User: A lone lysine stands out in a threonine-rich site on this bacterial Ig-like domain-containing protein from Pseudomonas.

The target is: MPWPALTGVTITFSEAVSGFTNADLSVVNGTLSAVASTDGGLTWTATFTPKAATSDSSNLISLNKAGVTDAAGNTGSGTTVSNNYAIDTVRPTATIVVADSALKAGETSLVTITFSEAVSGFTNADLSVANGTLSTVTSTNGGLTWTATFTPASTERFHQR

The starting nanobody is: EVQLVESGGGVVQPGGSLRLSCAASGFTISDHILYWYRQAAGIERELIASISLSGTAYYVDSVKGRFTISRDNSENTMYLQMNSLRAEDTGLYYCTALRLVDKVTISVGDRYWGQGTLVTVSS

The predicted pose of the binder on its target:
Amino acid sequence: MPWPALTGVTITFSEAVSGFTNADLSVVNGTLSAVASTDGGLTWTATFTPKAATSDSSNLISLNKAGVTDAAGNTGSGTTVSNNYAIDTVRPTATIVVADSALKAGETSLVTITFSEAVSGFTNADLSVANGTLSTVTSTNGGLTWTATFTPASTERFHQR
Amino acid sequence: EVQLVESGGGVVQPGGSLRLSCAASGFTISDHILYWYRQAAGIERELIASISLSGTAYYVDSVKGRFTISRDNSENTMYLQMNSLRAEDTGLYYCTALRLVDKVTISVGDRYWGQGTLVTVSS
Repeated sequence: MPWPALTGVTITFSEAVSGFTNADLSVVNGTLSAVASTDGGLTWTATFTPKAATSDSSNLISLNKAGVTDAAGNTGSGTTVSNNYAIDTVRPTATIVVADSALKAGETSLVTITFSEAVSGFTNADLSVANGTLSTVTSTNGGLTWTATFTPASTERFHQR
Repeated sequence: EVQLVESGGGVVQPGGSLRLSCAASGFTISDHILYWYRQAAGIERELIASISLSGTAYYVDSVKGRFTISRDNSENTMYLQMNSLRAEDTGLYYCTALRLVDKVTISVGDRYWGQGTLVTVSS
């Protein structure tokens, strides 16, 4: 459920309708809450929740009007689409591997940080390092994999806060 | 420039009446569905009345029989007549409009809101 902000969706008819449900809508890359109306079926609202880990700049919600009946009993036909909306819920994730998990004083270990996609602007300030120090992270493959050398602290005793 | 401007709010005793106006400029309201919303302190805006292109009005139960929404396309203005006002009617009142290009419009994203007009019902 890593997700990002909810977005309002409004479906407005020229006259009040009945029989309108989420089954009449096609929604990709996310979910809609149940459509609801407080004005007798003229205006219907829902909340769109984008799918996690999704990047798509071109999305539409589609209404199949065949399931929708006006006050005179007429059933609609054809499809109406929304304005376009973009989704970007992809965030880089990282795996951190310490090559030697049992270091002694004077030993060092390679630390490899691999992101799910290439990143720029990654620095040691983005890391929390305990019980030692980490050399400057570097990447030789365009920011997908970063490496550094971990050096254990030899006399770490003084934290008071 | 496109504007909707609410007016007519004020302080009134319970049982009193107010008439709110929503004047449009920069577009004509004749092809728009028109709405009144209200927002009490600490609560999300709620729809209270709608009026279709043909003038058919819809109301939430809490205002039905007390409030009347109307439109005057020739004056490019919408109104809300508020009678028998109660303390729970206190809040900011906003108007908005949605153009219909086809018989149905689907809108994804935020709406634009004006400043609203304040109605205070207190004894």

How do they meet?

Model: Every structure and binding effect here is a computed prediction, not a measurement. Numbered sequentially along each chain, that lysine is target Lys65, which forms a salt bridge with binder Asp102. The binder's CDR3 loop pairs backbone to backbone with target Gly8, Thr10, Thr12 and Ser14, like an added strand. CDR1 and CDR2 cover the patch around target Asp39, Leu42 and Thr43.

User: Binder Thr105 and Ser107 pair with target Thr12 and Thr10. Is T105S+S107T expected to keep, gain or lose binding?

Model: It is likely to lose binding, so the start stands. The mutant cannot be placed reliably, leaving the cause unclear.

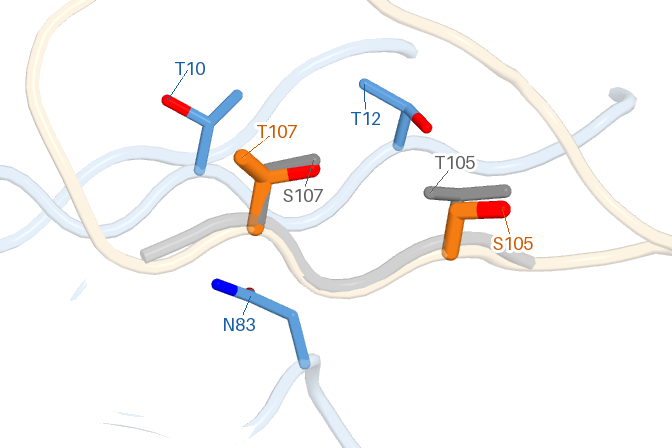
T105S+S107T is shown near target Thr10, Thr12 and Asn83, with old side chains gray, new ones orange and target residues blue. Dashes in these pictures mark polar contacts in a single prediction; a bond that most other predictions lack is treated as absent in the text.

User: Binder Leu100 rests on target Ser14, and Ser107 pairs with target Thr10. Does L100I+S107L hold on more tightly?

Model: Yes, the predicted grip is far tighter, making this the best design so far. Ile100 adds target Thr12, Leu107 keeps the pairing, and binder Ile33 and Ile106 reach target Ser14 and Ile61, respectively. Fuller packing may explain it, though neither replacement earns sole credit.

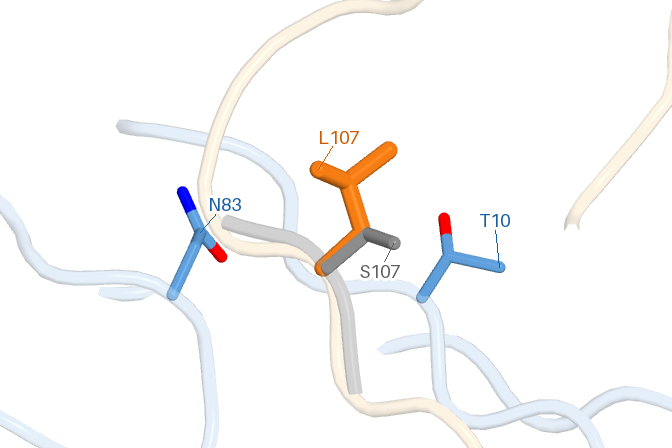
S107L is shown beside target Thr10 and Asn83.

User: Binder Ile106 nestles among target Ile11, Ile61, Leu63, Thr80, Val81 and Ser82. Would you expect I106Q to destabilise the complex?

Model: Yes, it is likely much destabilised. No dependable arrangement emerges, but a polar amide probably suits this largely hydrophobic pocket poorly.

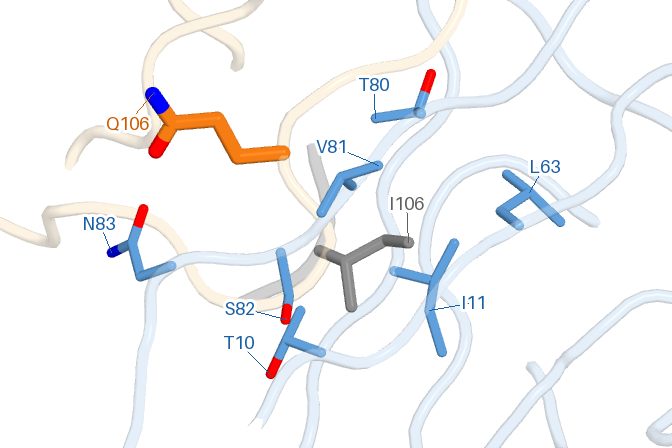
I106Q is shown among target Ile11, Leu63, Thr80 and Ser82.

User: In CDR2, Tyr58 lies against target Ala16, Asp39, Gly40 and Leu42. Should Y58R keep, gain or lose binding?

Model: It is expected to lose binding. Arginine hydrogen-bonds to the Gly40 backbone and still meets Asp39 and Leu42, but leaves Ala16. A broad ring seems to serve better than a positive charge, even beside aspartate.

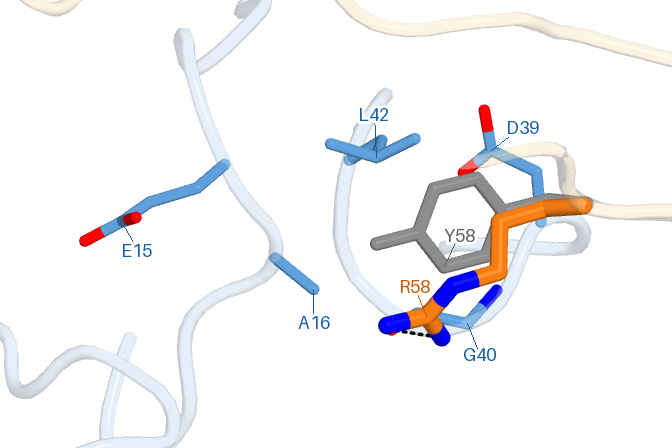
Y58R is shown with target Ala16, Asp39, Gly40 and Leu42.

User: Binder Thr105 pairs through its backbone with target Thr12. Does T105A grip more tightly?

Model: No, its modelled grip loosens greatly. The pairing survives, and binder Ile33 slipping off target Ser14 hardly explains so much. Perhaps threonine's beta-branched side chain helps keep CDR3 extended.

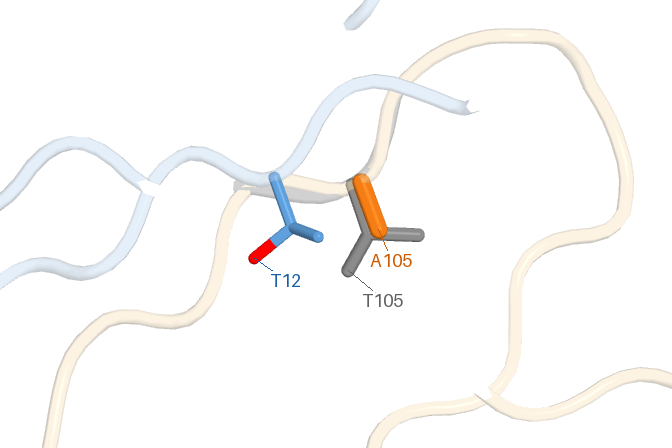
T105A is shown next to target Thr12.

User: Binder Ser50 hydrogen-bonds to target Asp39, while Asp102 bridges to target Lys65. Would S50T+D102K destabilise the complex?

Model: Yes, the prediction is a large destabilisation. Thr50 keeps its bond and adds target Leu42, but Lys102 only grazes target Lys65 and Thr80. Trading a salt bridge for like charges is a plausible cause, though Thr50 may contribute.

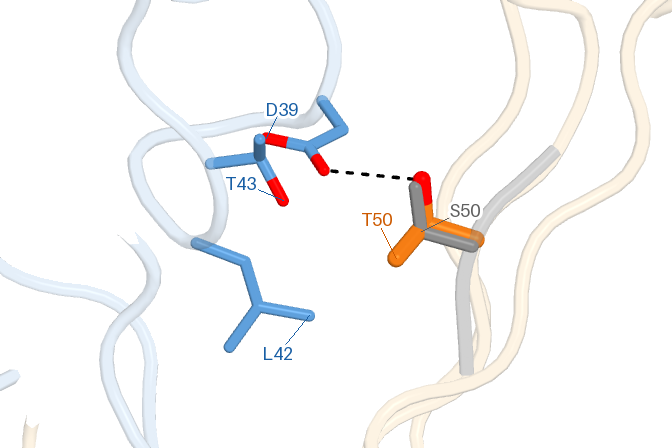
S50T is shown near target Asp39, Leu42 and Thr43.

User: Binder Ser52 touches target Leu42, and Asp102 makes that salt bridge. What is expected of S52R+D102E?

Model: It is likely to lose much binding. Arg52 still meets Leu42, but Glu102 loses the bridge despite its charge, and binder Ser50 and Tyr58 shift their contacts. Extra length at either position may be the trouble.

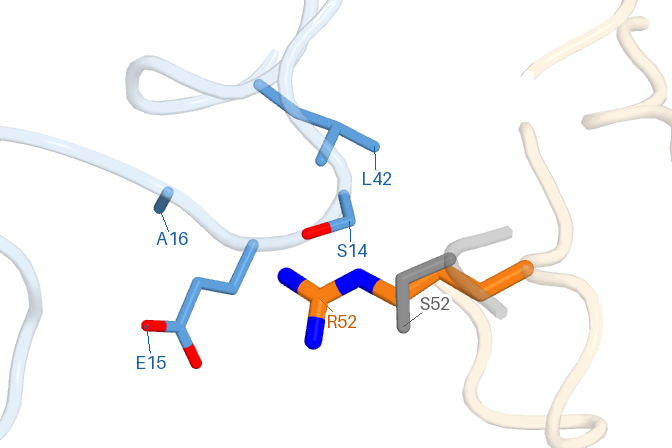
S52R is shown beside target Ser14, Glu15 and Leu42.

User: In CDR1, Ile33 contacts target Thr12, Ser14 and Leu42. Does I33V hold more tightly?

Model: Yes, a tighter hold is predicted, and this mutant becomes the best design so far. Valine gives up Ser14, which binder Leu53 now touches, while binder Leu98 moves from target Thr10 to Thr12. The smaller side chain may let its neighbours settle.

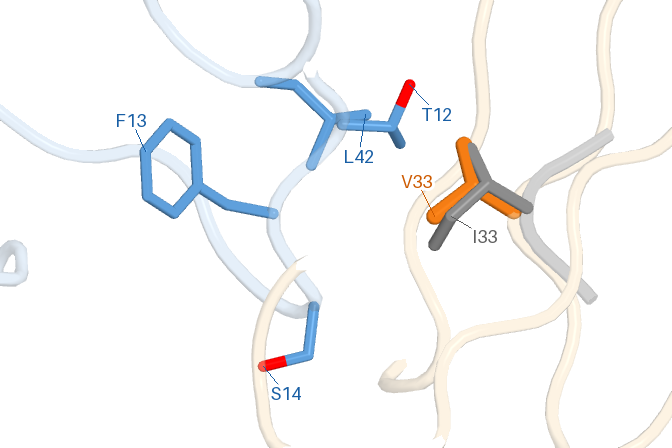
I33V is shown with target Thr12, Ser14 and Leu42.

User: Binder Tyr58 covers target Ala16, Asp39, Gly40 and Leu42, and Ile100 meets target Thr12 and Ser14. Would Y58A+I100L destabilise the complex?

Model: Yes, it is likely destabilised. Leu100 keeps both partners, whereas Ala58 retains only Asp39, and some contacts elsewhere lapse. The missing ring is the likelier culprit, though the replacements come together.

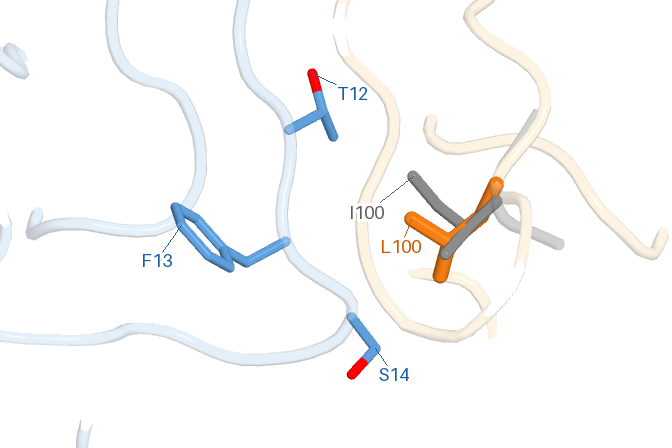
I100L is shown near target Thr12, Phe13 and Ser14.

User: Binder Val33 sits on target Thr12 and Leu42, and Val104 on target Phe13, Lys65 and Thr80. Should V33F+V104L keep, gain or lose binding?

Model: A large loss is expected. The mutant's placement is uncertain, but either bigger side chain could crowd a snug spot.

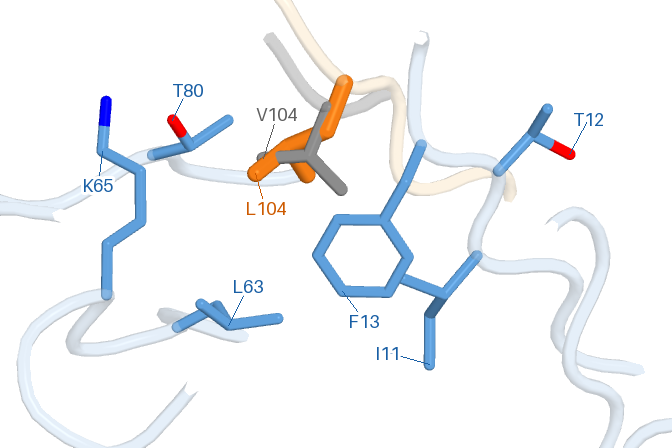
V104L is shown among target Phe13, Leu63, Lys65 and Thr80.

User: Binder Asp102 now holds target Lys65 by a backbone hydrogen bond as well as the salt bridge. Does D102G grip more tightly?

Model: No, its predicted grip loosens. Glycine loses both links and merely brushes target Ser14. This single replacement suggests that aspartate itself matters, through its charge or by steadying the loop.

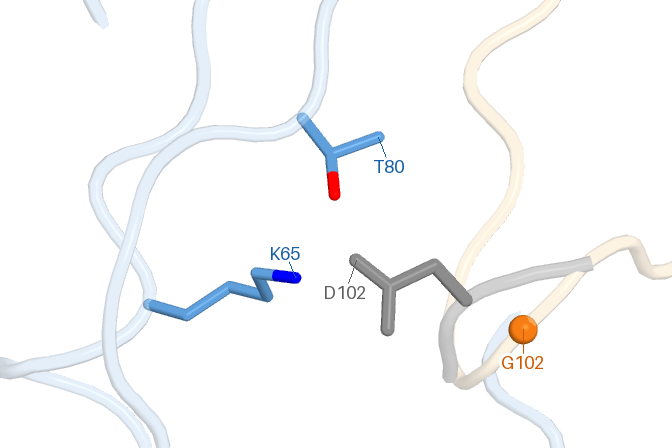
D102G is shown beside target Lys65 and Thr80.

User: Binder Ser52 hydrogen-bonds to target Glu15 and touches Leu42, while binder Gly109 pairs with target Gly8. Would S52H+G109L destabilise the complex?

Model: Yes, it is likely far less stable. There is no trustworthy geometry to inspect, though either position may lack room for bulk.

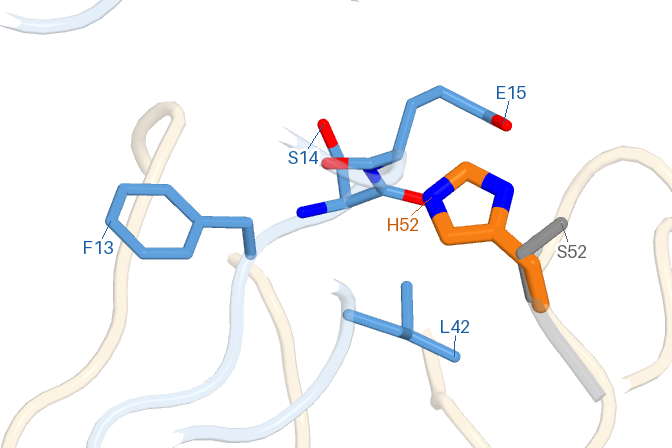
S52H, laid onto the earlier design's pose, is shown near target Ser14, Glu15 and Leu42.

User: In CDR2, Ser54 bonds to target Glu15 through backbone and side chain. Should S54T keep, gain or lose binding?

Model: It is likely to keep about the same binding, and is not carried forward. Thr54 makes no lasting target contact, so those bonds seem dispensable, perhaps because water can replace them.

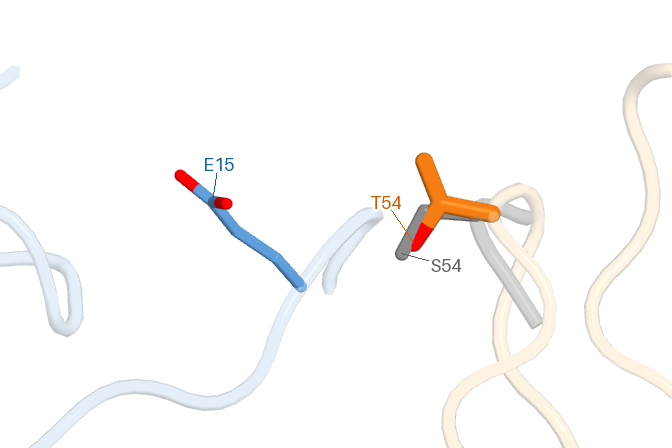
S54T is shown next to target Glu15.

User: Binder Ser52 meets target Glu15 and Leu42, and Leu107 pairs with target Thr10. Does S52A+L107S hold more tightly?

Model: No, the computed hold weakens. Ala52 keeps Leu42 but cannot bond to Glu15, and Ser107 preserves the pairing. The cost could lie in the lost hydroxyl, the lost leucine or both.

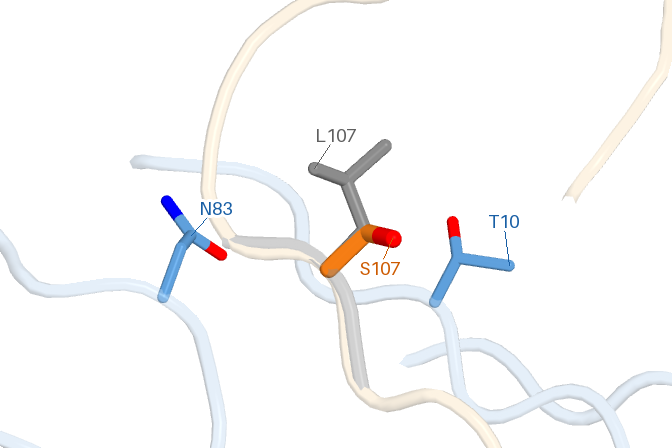
L107S is shown with target Thr10 and Asn83.

User: Binder Val33 touches target Thr12 and Leu42, and Tyr35 hydrogen-bonds to target Thr12 and Thr43. Would V33H+Y35H destabilise the complex?

Model: Yes, it is likely much destabilised. His33 adds target Ser14 and a bond to the target's Phe13 backbone, but His35 loses the tyrosine's hydrogen bonds. Shorter reach at 35 or crowding at 33 may outweigh the additions.

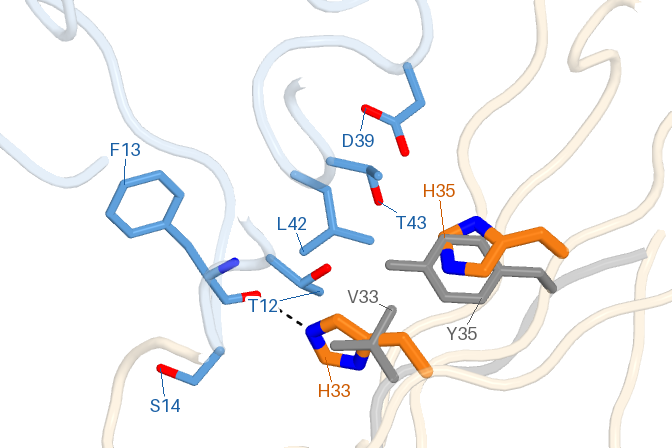
V33H+Y35H is shown among target Thr12, Phe13, Leu42 and Thr43.

User: Binder Thr56 only skims target Glu15, and Leu98 leans on target Thr12. Should T56N+L98I keep, gain or lose binding?

Model: It is likely to gain binding, becoming the best design so far. Asn56 hydrogen-bonds to Glu15, and Ile98 stays on Thr12. Binder Ser52 also settles against Glu15, while binder Leu53 pairs with the backbone of target Ser14. A better-seated CDR2 may be the reason, though either replacement could contribute.

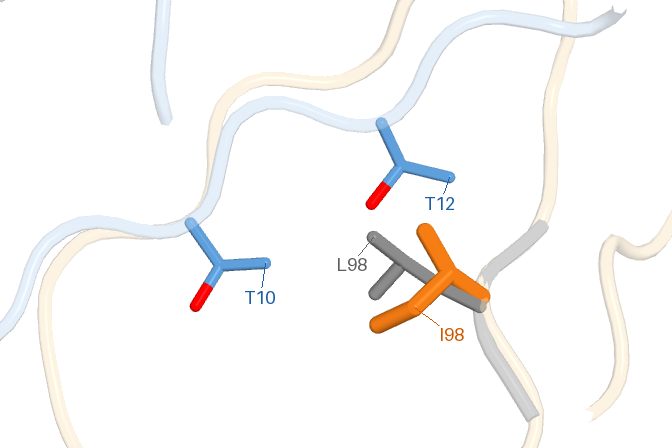
L98I is shown beside target Thr10 and Thr12.

User: Which design is best overall, and what does this target want?

Model: The best carries I33V+T56N+L98I+L100I+S107L and is predicted to bind far better than the start.

Its sequence is: EVQLVESGGGVVQPGGSLRLSCAASGFTISDHVLYWYRQAAGIERELIASISLSGNAYYVDSVKGRFTISRDNSENTMYLQMNSLRAEDTGLYYCTAIRIVDKVTILVGDRYWGQGTLVTVSS

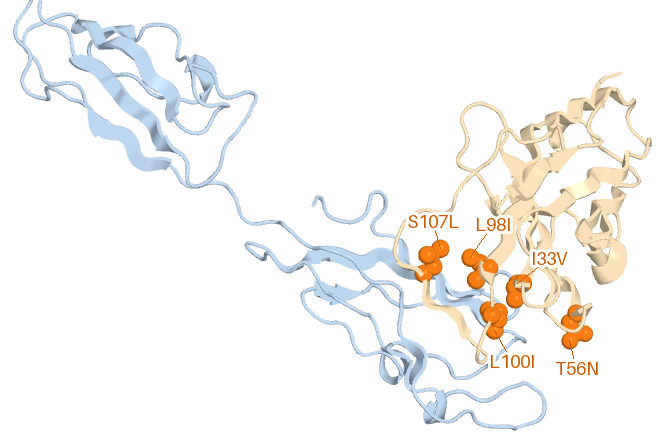
The final complex shows the target in pale blue and the binder in pale orange, with side chains that differ from the start as orange spheres.

The predictions favor a strand-like CDR3 along target Gly8 to Ser14, with threonine at binder 105, hydrophobic Ile106 in the pocket and Asp102 facing target Lys65. Beside it, they favor compact Val33 and aromatic Tyr58 over target Leu42.

Paired replacements give less certain support to binder Ile98, Ile100, Val104, Leu107 and Gly109, to Tyr35 bonding target threonines, and to small polar Ser52 and Asn56 around target Glu15.

The predictions argue against a polar residue at binder 106, trimming 105, removing the ring at 58 or replacing aspartate at 102, and more tentatively against added bulk at 33, 52, 104 and 109.